Client: My target is a GIY-YIG domain-containing protein from the Parcubacteria group, possibly just one domain of it. The site combines a helical stretch near the C-terminus with neighbouring strands and loops.

Target sequence: MDSGIVYLLFSLKDHKTYLGSTDNLDRRMGEHNAGKTFSTKNRRPLKLVYKEIFDTILEARNRERYLKSRKGRKELRDIFISLNIGE

Starting nanobody, numbered sequentially along its chain: QVQLQESGGGLVQAGDSLRLSCTTSGSISSFIYLGWFRQAPGEEREFGASIFNRLGTYYADSVKGRFTISRDNAKNTVYLQMNSLKAEDTAVYYCAAVRPSLRDPDDTTTYWGQGTQVTVSS

This is the structural model for those sequences.
């Protein structure tokens, strides 16, 4: 059984986000922080600001695909606001 | 729109402390991110310290242990306490406030202050 994780990073350099999915978040964060991921190497430092855990990587990939759609991006924005703005 | 105003800069000696303030024209709790950046002459603006509304603080390695970011929501103010200042800390210091766009979390709006000069003589 291979669990999956959808994760959202925030760039402290450009103040924009990065959405991804993985079966191993610790390894993936290590790759991002070491500059081994082309899409994010020039956007470091990166901060994990949100994650969702799924029973399978397939479910996580499907969720990532949805959250990258026009409708799904609005949902992700609402989640991000509710978790980070507080008060 | 949102206006940010830095204050507290000046000329100090190495080893001294300074406290910078950044007052916002809107509610400080409406931002997901508040931070301090700095720019030395001839260099790019670089990250120094940040505070997230719910996720805590983060510091660049060059200032970790010497600088502390904090905020006072009632005063709509974010602070940077700078201790053990070094000549290499000489820069214009800018505060930044970040809010997600209305449509998309990866399309954010960043508001910047005008900057305050910190000069550390050795």
């Amino acid at each position: 059984m291979d669990s999956g994780i959808v994760y959202l990073l925030f760039s402290l350099k450009d103040h924009k986000t990065y959405l991804g999915s993985t079966d191993n978040l610790d390894r993936r964060m290590g790759e991002h922080n070491a500059g081994k991921t082309f899409s994010t190497k020039n956007r470091r430092p990166l901060k994990l600001v949100y994650k969702e855990i799924f029973d399978t990587i397939l479910e996580a990939r499907n969720r990532e695909r949805y959250l990258k759609s026009r409708k799904g991006r609005k949902e992700l924005r609402d989640i991000f606001i509710s978790l980070n703005i507080g008060e | 729109q949102v206006q940010l105003q830095e204050s507290g800069g000046g000329l100090v000696q190495a080893g001294d402390s300074l406290r910078l303030s950044c007052t916002t024209s809107g509610s400080i709790s409406s931002f997901i991110y508040l931070g301090w950046f700095r720019q030395a002459p001839g260099e790019e603006r670089e990250f120094g310290a940040s505070i997230f509304n719910r996720l805590g603080t983060y510091y660049a390695d060059s200032v970790k242990g010497r600088f502390t970011i904090s905020r006072d929501n009632a005063k709509n103010t974010v602070y940077l306490q700078m201790n053990s200042l070094k000549a290499e800390d000489t820069a214009v210091y800018y505060c930044a406030a970040v809010r997600p766009s209305l449509r998309d979390p990866d399309d954010t709006t960043t508001y910047w202050g005008q900057g305050t000069q910190v000069t550390v003589s050795s």

Consultant: The structures here are models, so every effect on binding is a prediction, not a measurement.

Client: What does P105I do in the nanobody's CDR3?

Consultant: It gives a better predicted binder and becomes the current lead. Pro105 rests against the target's Arg73, Leu76 and Arg77. Isoleucine keeps the latter two and reaches Leu8, Thr17 and Phe80, probably filling a hydrophobic hollow between helix and strands. The binder's Asp107 loses its salt bridge to Lys16, but Asp106 gains a backbone hydrogen bond there.

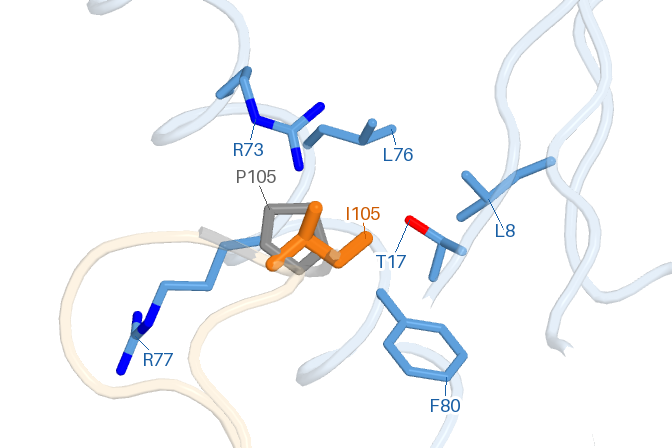
P105I beside Leu8, Thr17, Leu76, Arg77 and Phe80, with the old side chain gray, the new one orange and target residues blue. Dashes in these pictures mark polar contacts in a single prediction; the discussion ignores those that don't recur across predictions.

Client: And Y33F, in CDR1?

Consultant: Predicted affinity holds steady, so the current lead stays. Without the hydroxyl, the ring still meets the target's Phe10 and Leu12 but leaves His15, suggesting that this contact contributes little.

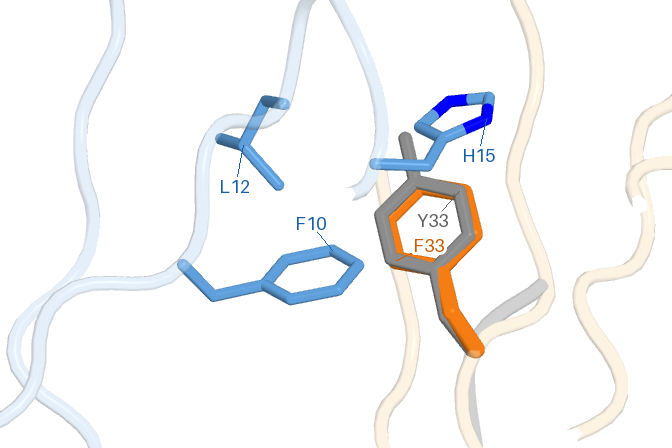
Y33F with the target's Phe10, Leu12 and His15.

Client: How does I105V compare?

Consultant: Computed binding is about the same, and isoleucine stays. The shorter valine gives up the target's Leu8 and Thr17, keeps Leu76, Arg77 and Phe80, and forms a backbone hydrogen bond with Arg73. A branched aliphatic group against the helix seems sufficient.

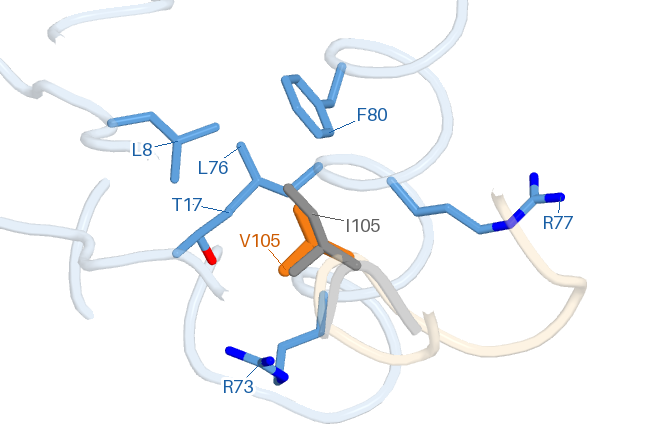
I105V among the target's Leu8, Thr17, Arg73, Leu76, Arg77 and Phe80.

Client: What about I32P/S101N, in CDR1 and CDR3?

Consultant: This candidate is a poorer predicted binder and is dropped. Pro32 keeps isoleucine's contacts with the target's Phe80, Asn84 and Ile85 and adds Ile81, but loses the backbone hydrogen bond to Asn84, perhaps because proline has no amide hydrogen. Asn101 gains a backbone bond to Arg77, which serine only grazed, while the binder's Leu102 loses its own. Either mutation could be responsible.

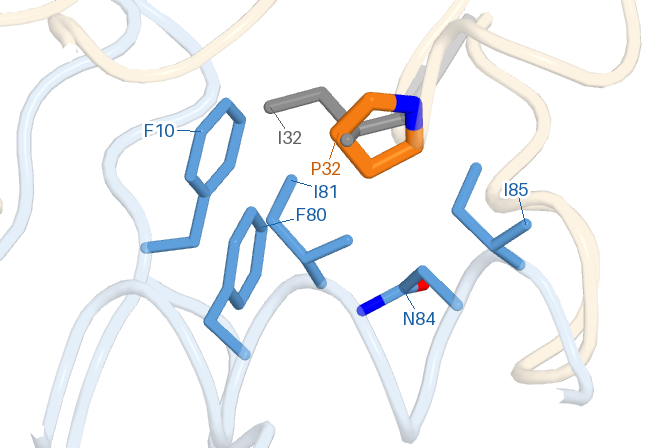
I32P near the target's Phe80, Ile81, Asn84 and Ile85.

Client: How does F52Y fare in CDR2?

Consultant: Predicted affinity falls, so phenylalanine stays. It lies against the target's Phe10, Leu12 and Lys47, whereas the tyrosine candidate yields no reliable bound model. A hydroxyl may fit badly in this largely nonpolar spot, but that is conjecture.

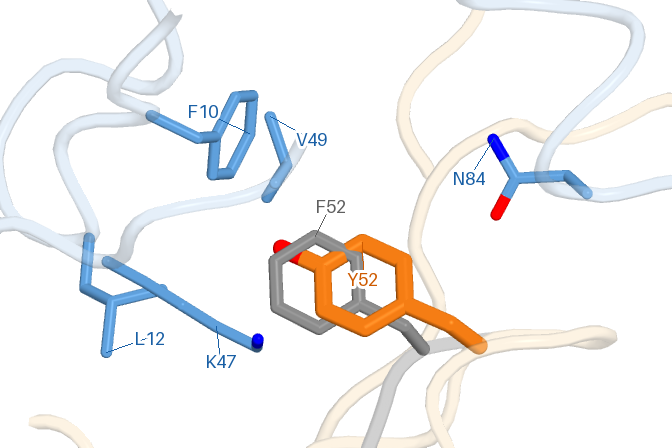
F52Y with the target's Phe10, Leu12, Lys47, Val49 and Asn84.

Client: What happens with F31M/T109I, in CDR1 and CDR3?

Consultant: Computed binding goes up, and both mutations enter the current lead. Phe31 only brushed the target's Ile85, and neither Met31 nor either residue at 109 touches the target consistently. Elsewhere, the binder's Leu55 gains Phe80, and Ile105 trades Leu8 for a backbone bond with Arg73. The benefit may be indirect, and neither mutation can be credited alone.

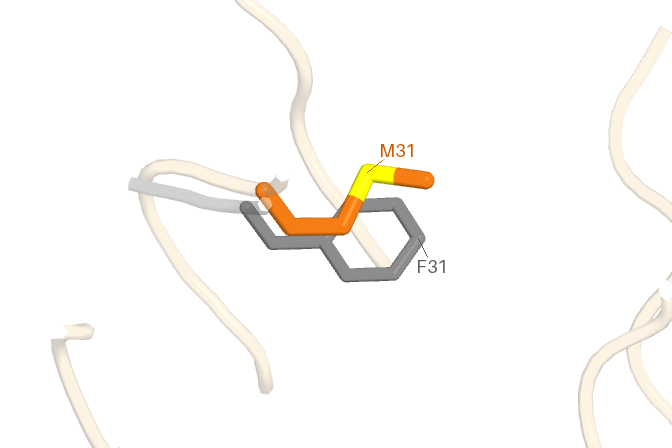
F31M, with no target residue close enough to be drawn.

Client: What does L55N do in CDR2?

Consultant: It makes a poorer predicted binder, so leucine is retained. Leu55 covers the target's Val49, Phe80 and Asn84, while polar asparagine finds no lasting partner. The binder's Ile32 and Asn53 also lose backbone bonds to Asn84, so leucine may help seat both loops.

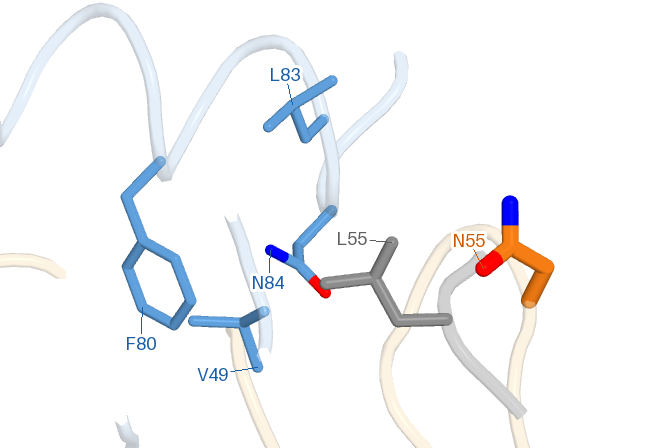
L55N beside the target's Val49, Phe80, Leu83 and Asn84.

Client: And S29N/V98I, in CDR1 and CDR3?

Consultant: Predicted affinity falls, and neither is kept. Asn29 skims the target's Ile85, where serine had no stable contact, and Ile98 adds Phe10 to valine's contact with His15. However, the binder's Ile32 and Asn53 again lose their backbone bonds to Asn84. That may outweigh the added packing, though which mutation causes it is unclear.

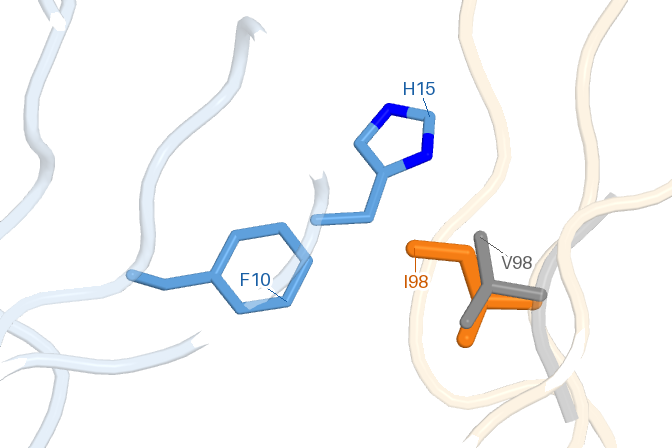
V98I with the target's Phe10 and His15.

Client: What about L55G?

Consultant: Computed binding goes down, leaving the current lead unchanged. Glycine abandons the target's Val49, Phe80 and Asn84 and only just reaches Ile85 and Gly86. Together with the asparagine result, this suggests that position 55 needs nonpolar bulk.

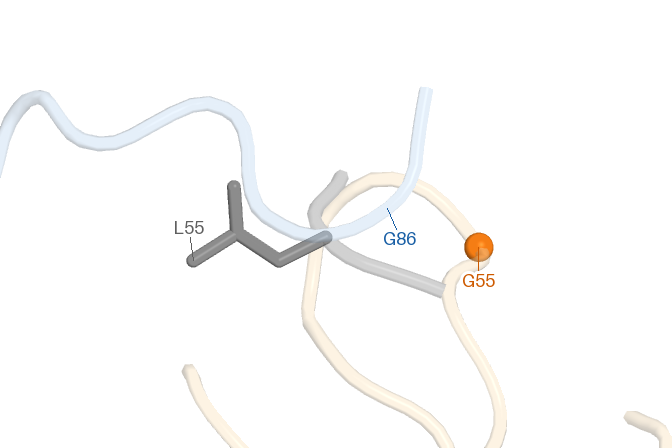
L55G near the target's Gly86, with the old binder laid onto the new pose.

Client: How does Y33V turn out?

Consultant: This candidate is a better predicted binder and takes over as the current lead. Tyrosine touched the target's Phe10, Leu12 and His15 and hydrogen-bonded to Leu12's backbone. Valine keeps only Phe10, which the binder's Ile32 now reaches too. Since phenylalanine was neutral, removing the bulky ring may let CDR1 settle better.

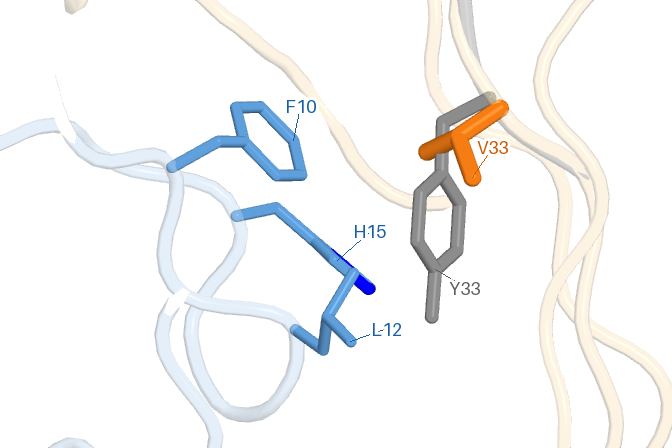
Y33V with the target's Phe10, Leu12 and His15.

Client: And S101R, in CDR3?

Consultant: Predicted affinity rises, so arginine joins the current lead. Serine leaned on the target's Arg77; Arg101 hydrogen-bonds to it through its own backbone, while the binder's Leu102 loses such a bond. Ile105 regains the target's Leu8, and framework Trp112 regains His15. The new side chain makes no salt bridge, so it may act through loop positioning.

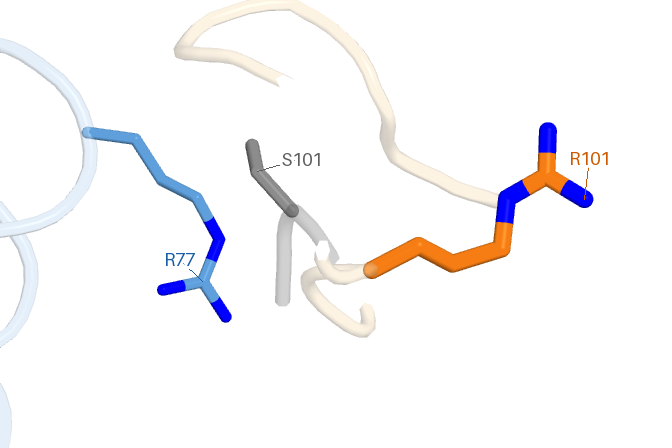
S101R beside the target's Arg77.

Client: What does I105H give?

Consultant: A far poorer predicted binder, which is discarded. Histidine touches the target's Arg73 and Lys74 and hydrogen-bonds to their backbones, but forfeits isoleucine's packing with Leu8, Thr17, Leu76, Arg77 and Phe80. Those polar bonds apparently cannot compensate for vacating the hollow.

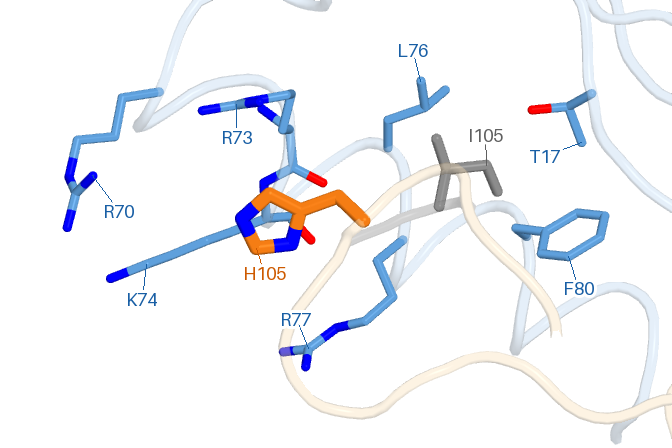
I105H with target residues including Thr17, Arg73, Lys74, Leu76, Arg77 and Phe80.

Client: And I105W?

Consultant: Computed binding goes down sharply, and isoleucine remains. Tryptophan lies against only the target's Arg73 and Arg77, and the backbone bond with Arg73 disappears. The ring is probably too large for the hollow, so hydrophobicity alone is not enough.

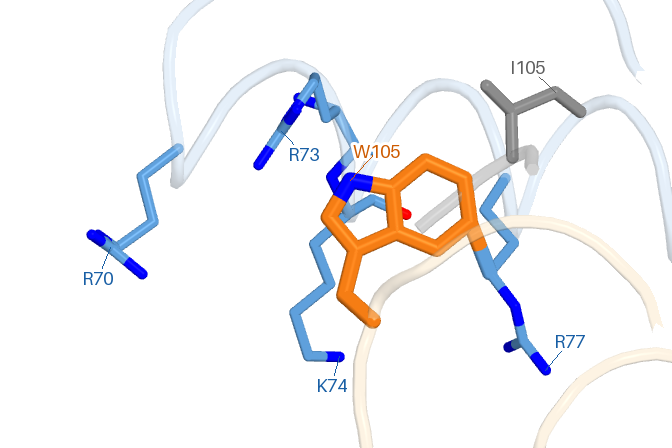
I105W near the target's Arg70, Arg73, Lys74 and Arg77, with the old binder laid onto the new pose.

Client: How about L102F, in the same loop?

Consultant: Predicted affinity is essentially unchanged, and the current lead keeps leucine. Both side chains make only glancing contact with the target's Lys74 and Arg77, so the ring presumably has little surface to bury.

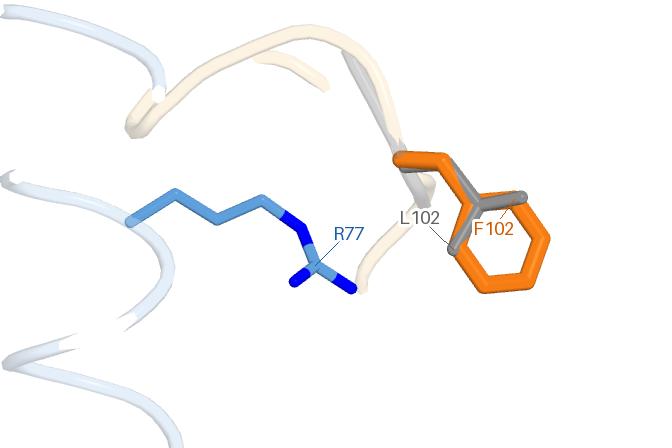
L102F beside the target's Arg77.

Client: What comes of D106H, also in CDR3?

Consultant: Predicted affinity falls steeply, so aspartate stays. Asp106 forms a salt bridge with the target's Arg73 and hydrogen bonds with Lys16 and Thr17, linking helix and strand. Histidine retains only bonding to Thr17, and the binder's Ile105 and Thr108 lose hydrogen bonds too. Negative charge likely suits this basic patch.

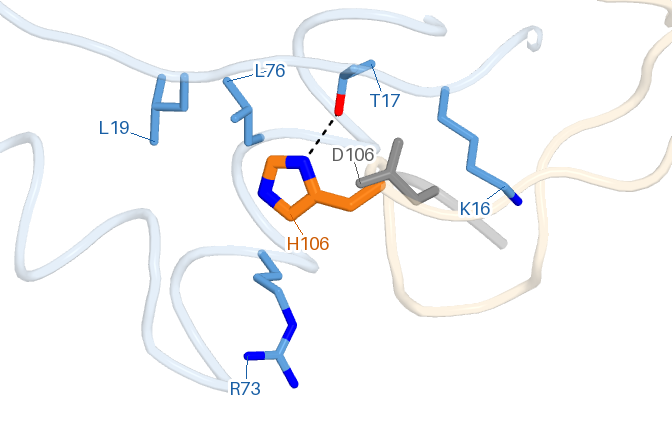
D106H with the target's Lys16, Thr17, Leu19, Arg73 and Leu76.

Client: And R54Y/V98D, in CDR2 and CDR3?

Consultant: This candidate is a much poorer predicted binder and is set aside. Arg54 touched the target's Asn84 and Ile85, with backbone bonds to Asn84, and Val98 sat against His15. The mutant has no dependable bound model. Burying a charge at 98 could be costly, but the tyrosine may equally be responsible.

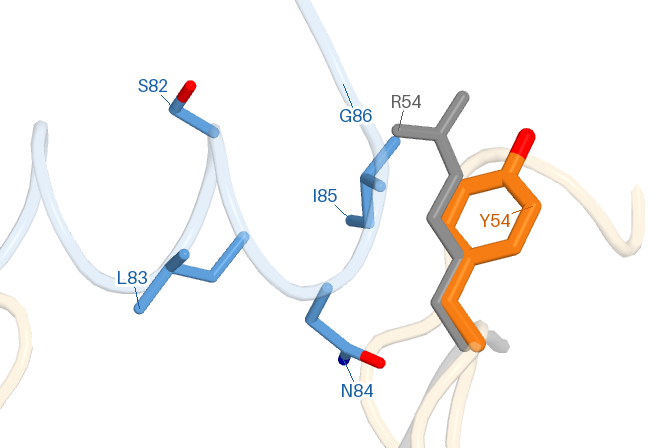
R54Y near the target's Leu83, Asn84 and Ile85, with the variant laid onto the earlier design's pose.

Client: What does T108S do in CDR3?

Consultant: Computed binding stays level, and threonine is kept. Serine preserves the backbone and side-chain hydrogen bonds to the target's Lys16, so threonine's methyl group looks dispensable.

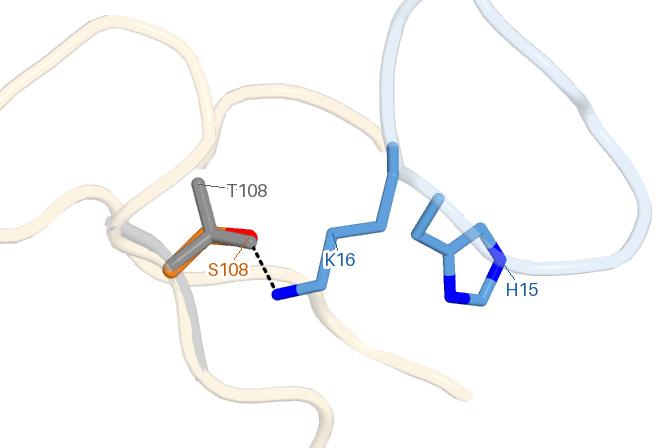
T108S beside the target's His15 and Lys16.

Client: Which design comes out best overall?

Consultant: The one carrying F31M/Y33V/S101R/P105I/T109I, a far better predicted binder than the starting nanobody, with a confidently modelled interface.

Its sequence: QVQLQESGGGLVQAGDSLRLSCTTSGSISSMIVLGWFRQAPGEEREFGASIFNRLGTYYADSVKGRFTISRDNAKNTVYLQMNSLKAEDTAVYYCAAVRPRLRDIDDTITYWGQGTQVTVSS

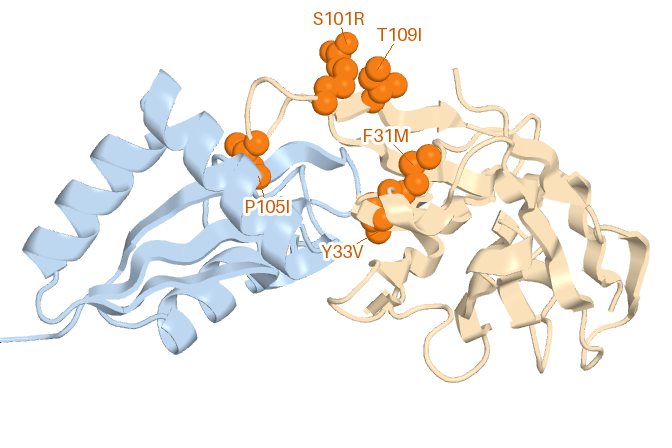
The final complex, with the target pale blue, the binder pale orange and side chains that differ from the start as orange spheres.

Client: So what does this target want from a binder?

Consultant: In CDR3, the predictions favor isoleucine or valine at 105, against the target's Leu76, Arg77 and Phe80, and aspartate at 106, bridging Arg73 to Lys16 and Thr17. Arginine is preferred over serine at 101, either threonine or serine serves at 108, and 102 accepts leucine or phenylalanine.

In the other loops, they favor nonpolar side chains over the target's Phe10, Leu12, Val49 and Phe80: the binder's Ile32, a compact Val33, Phe52 and Leu55. Backbone bonds from binder positions 32, 53 and 54 to the target's Asn84 look worth preserving, and the binder's Phe37, Val98, Thr110 and Trp112 surround the target's His15.

The predictions argue against histidine or tryptophan at 105, histidine at 106, tyrosine at 52, and asparagine or glycine at 55. I32P/S101N, S29N/V98I and R54Y/V98D are also best avoided, though each is judged only as a pair.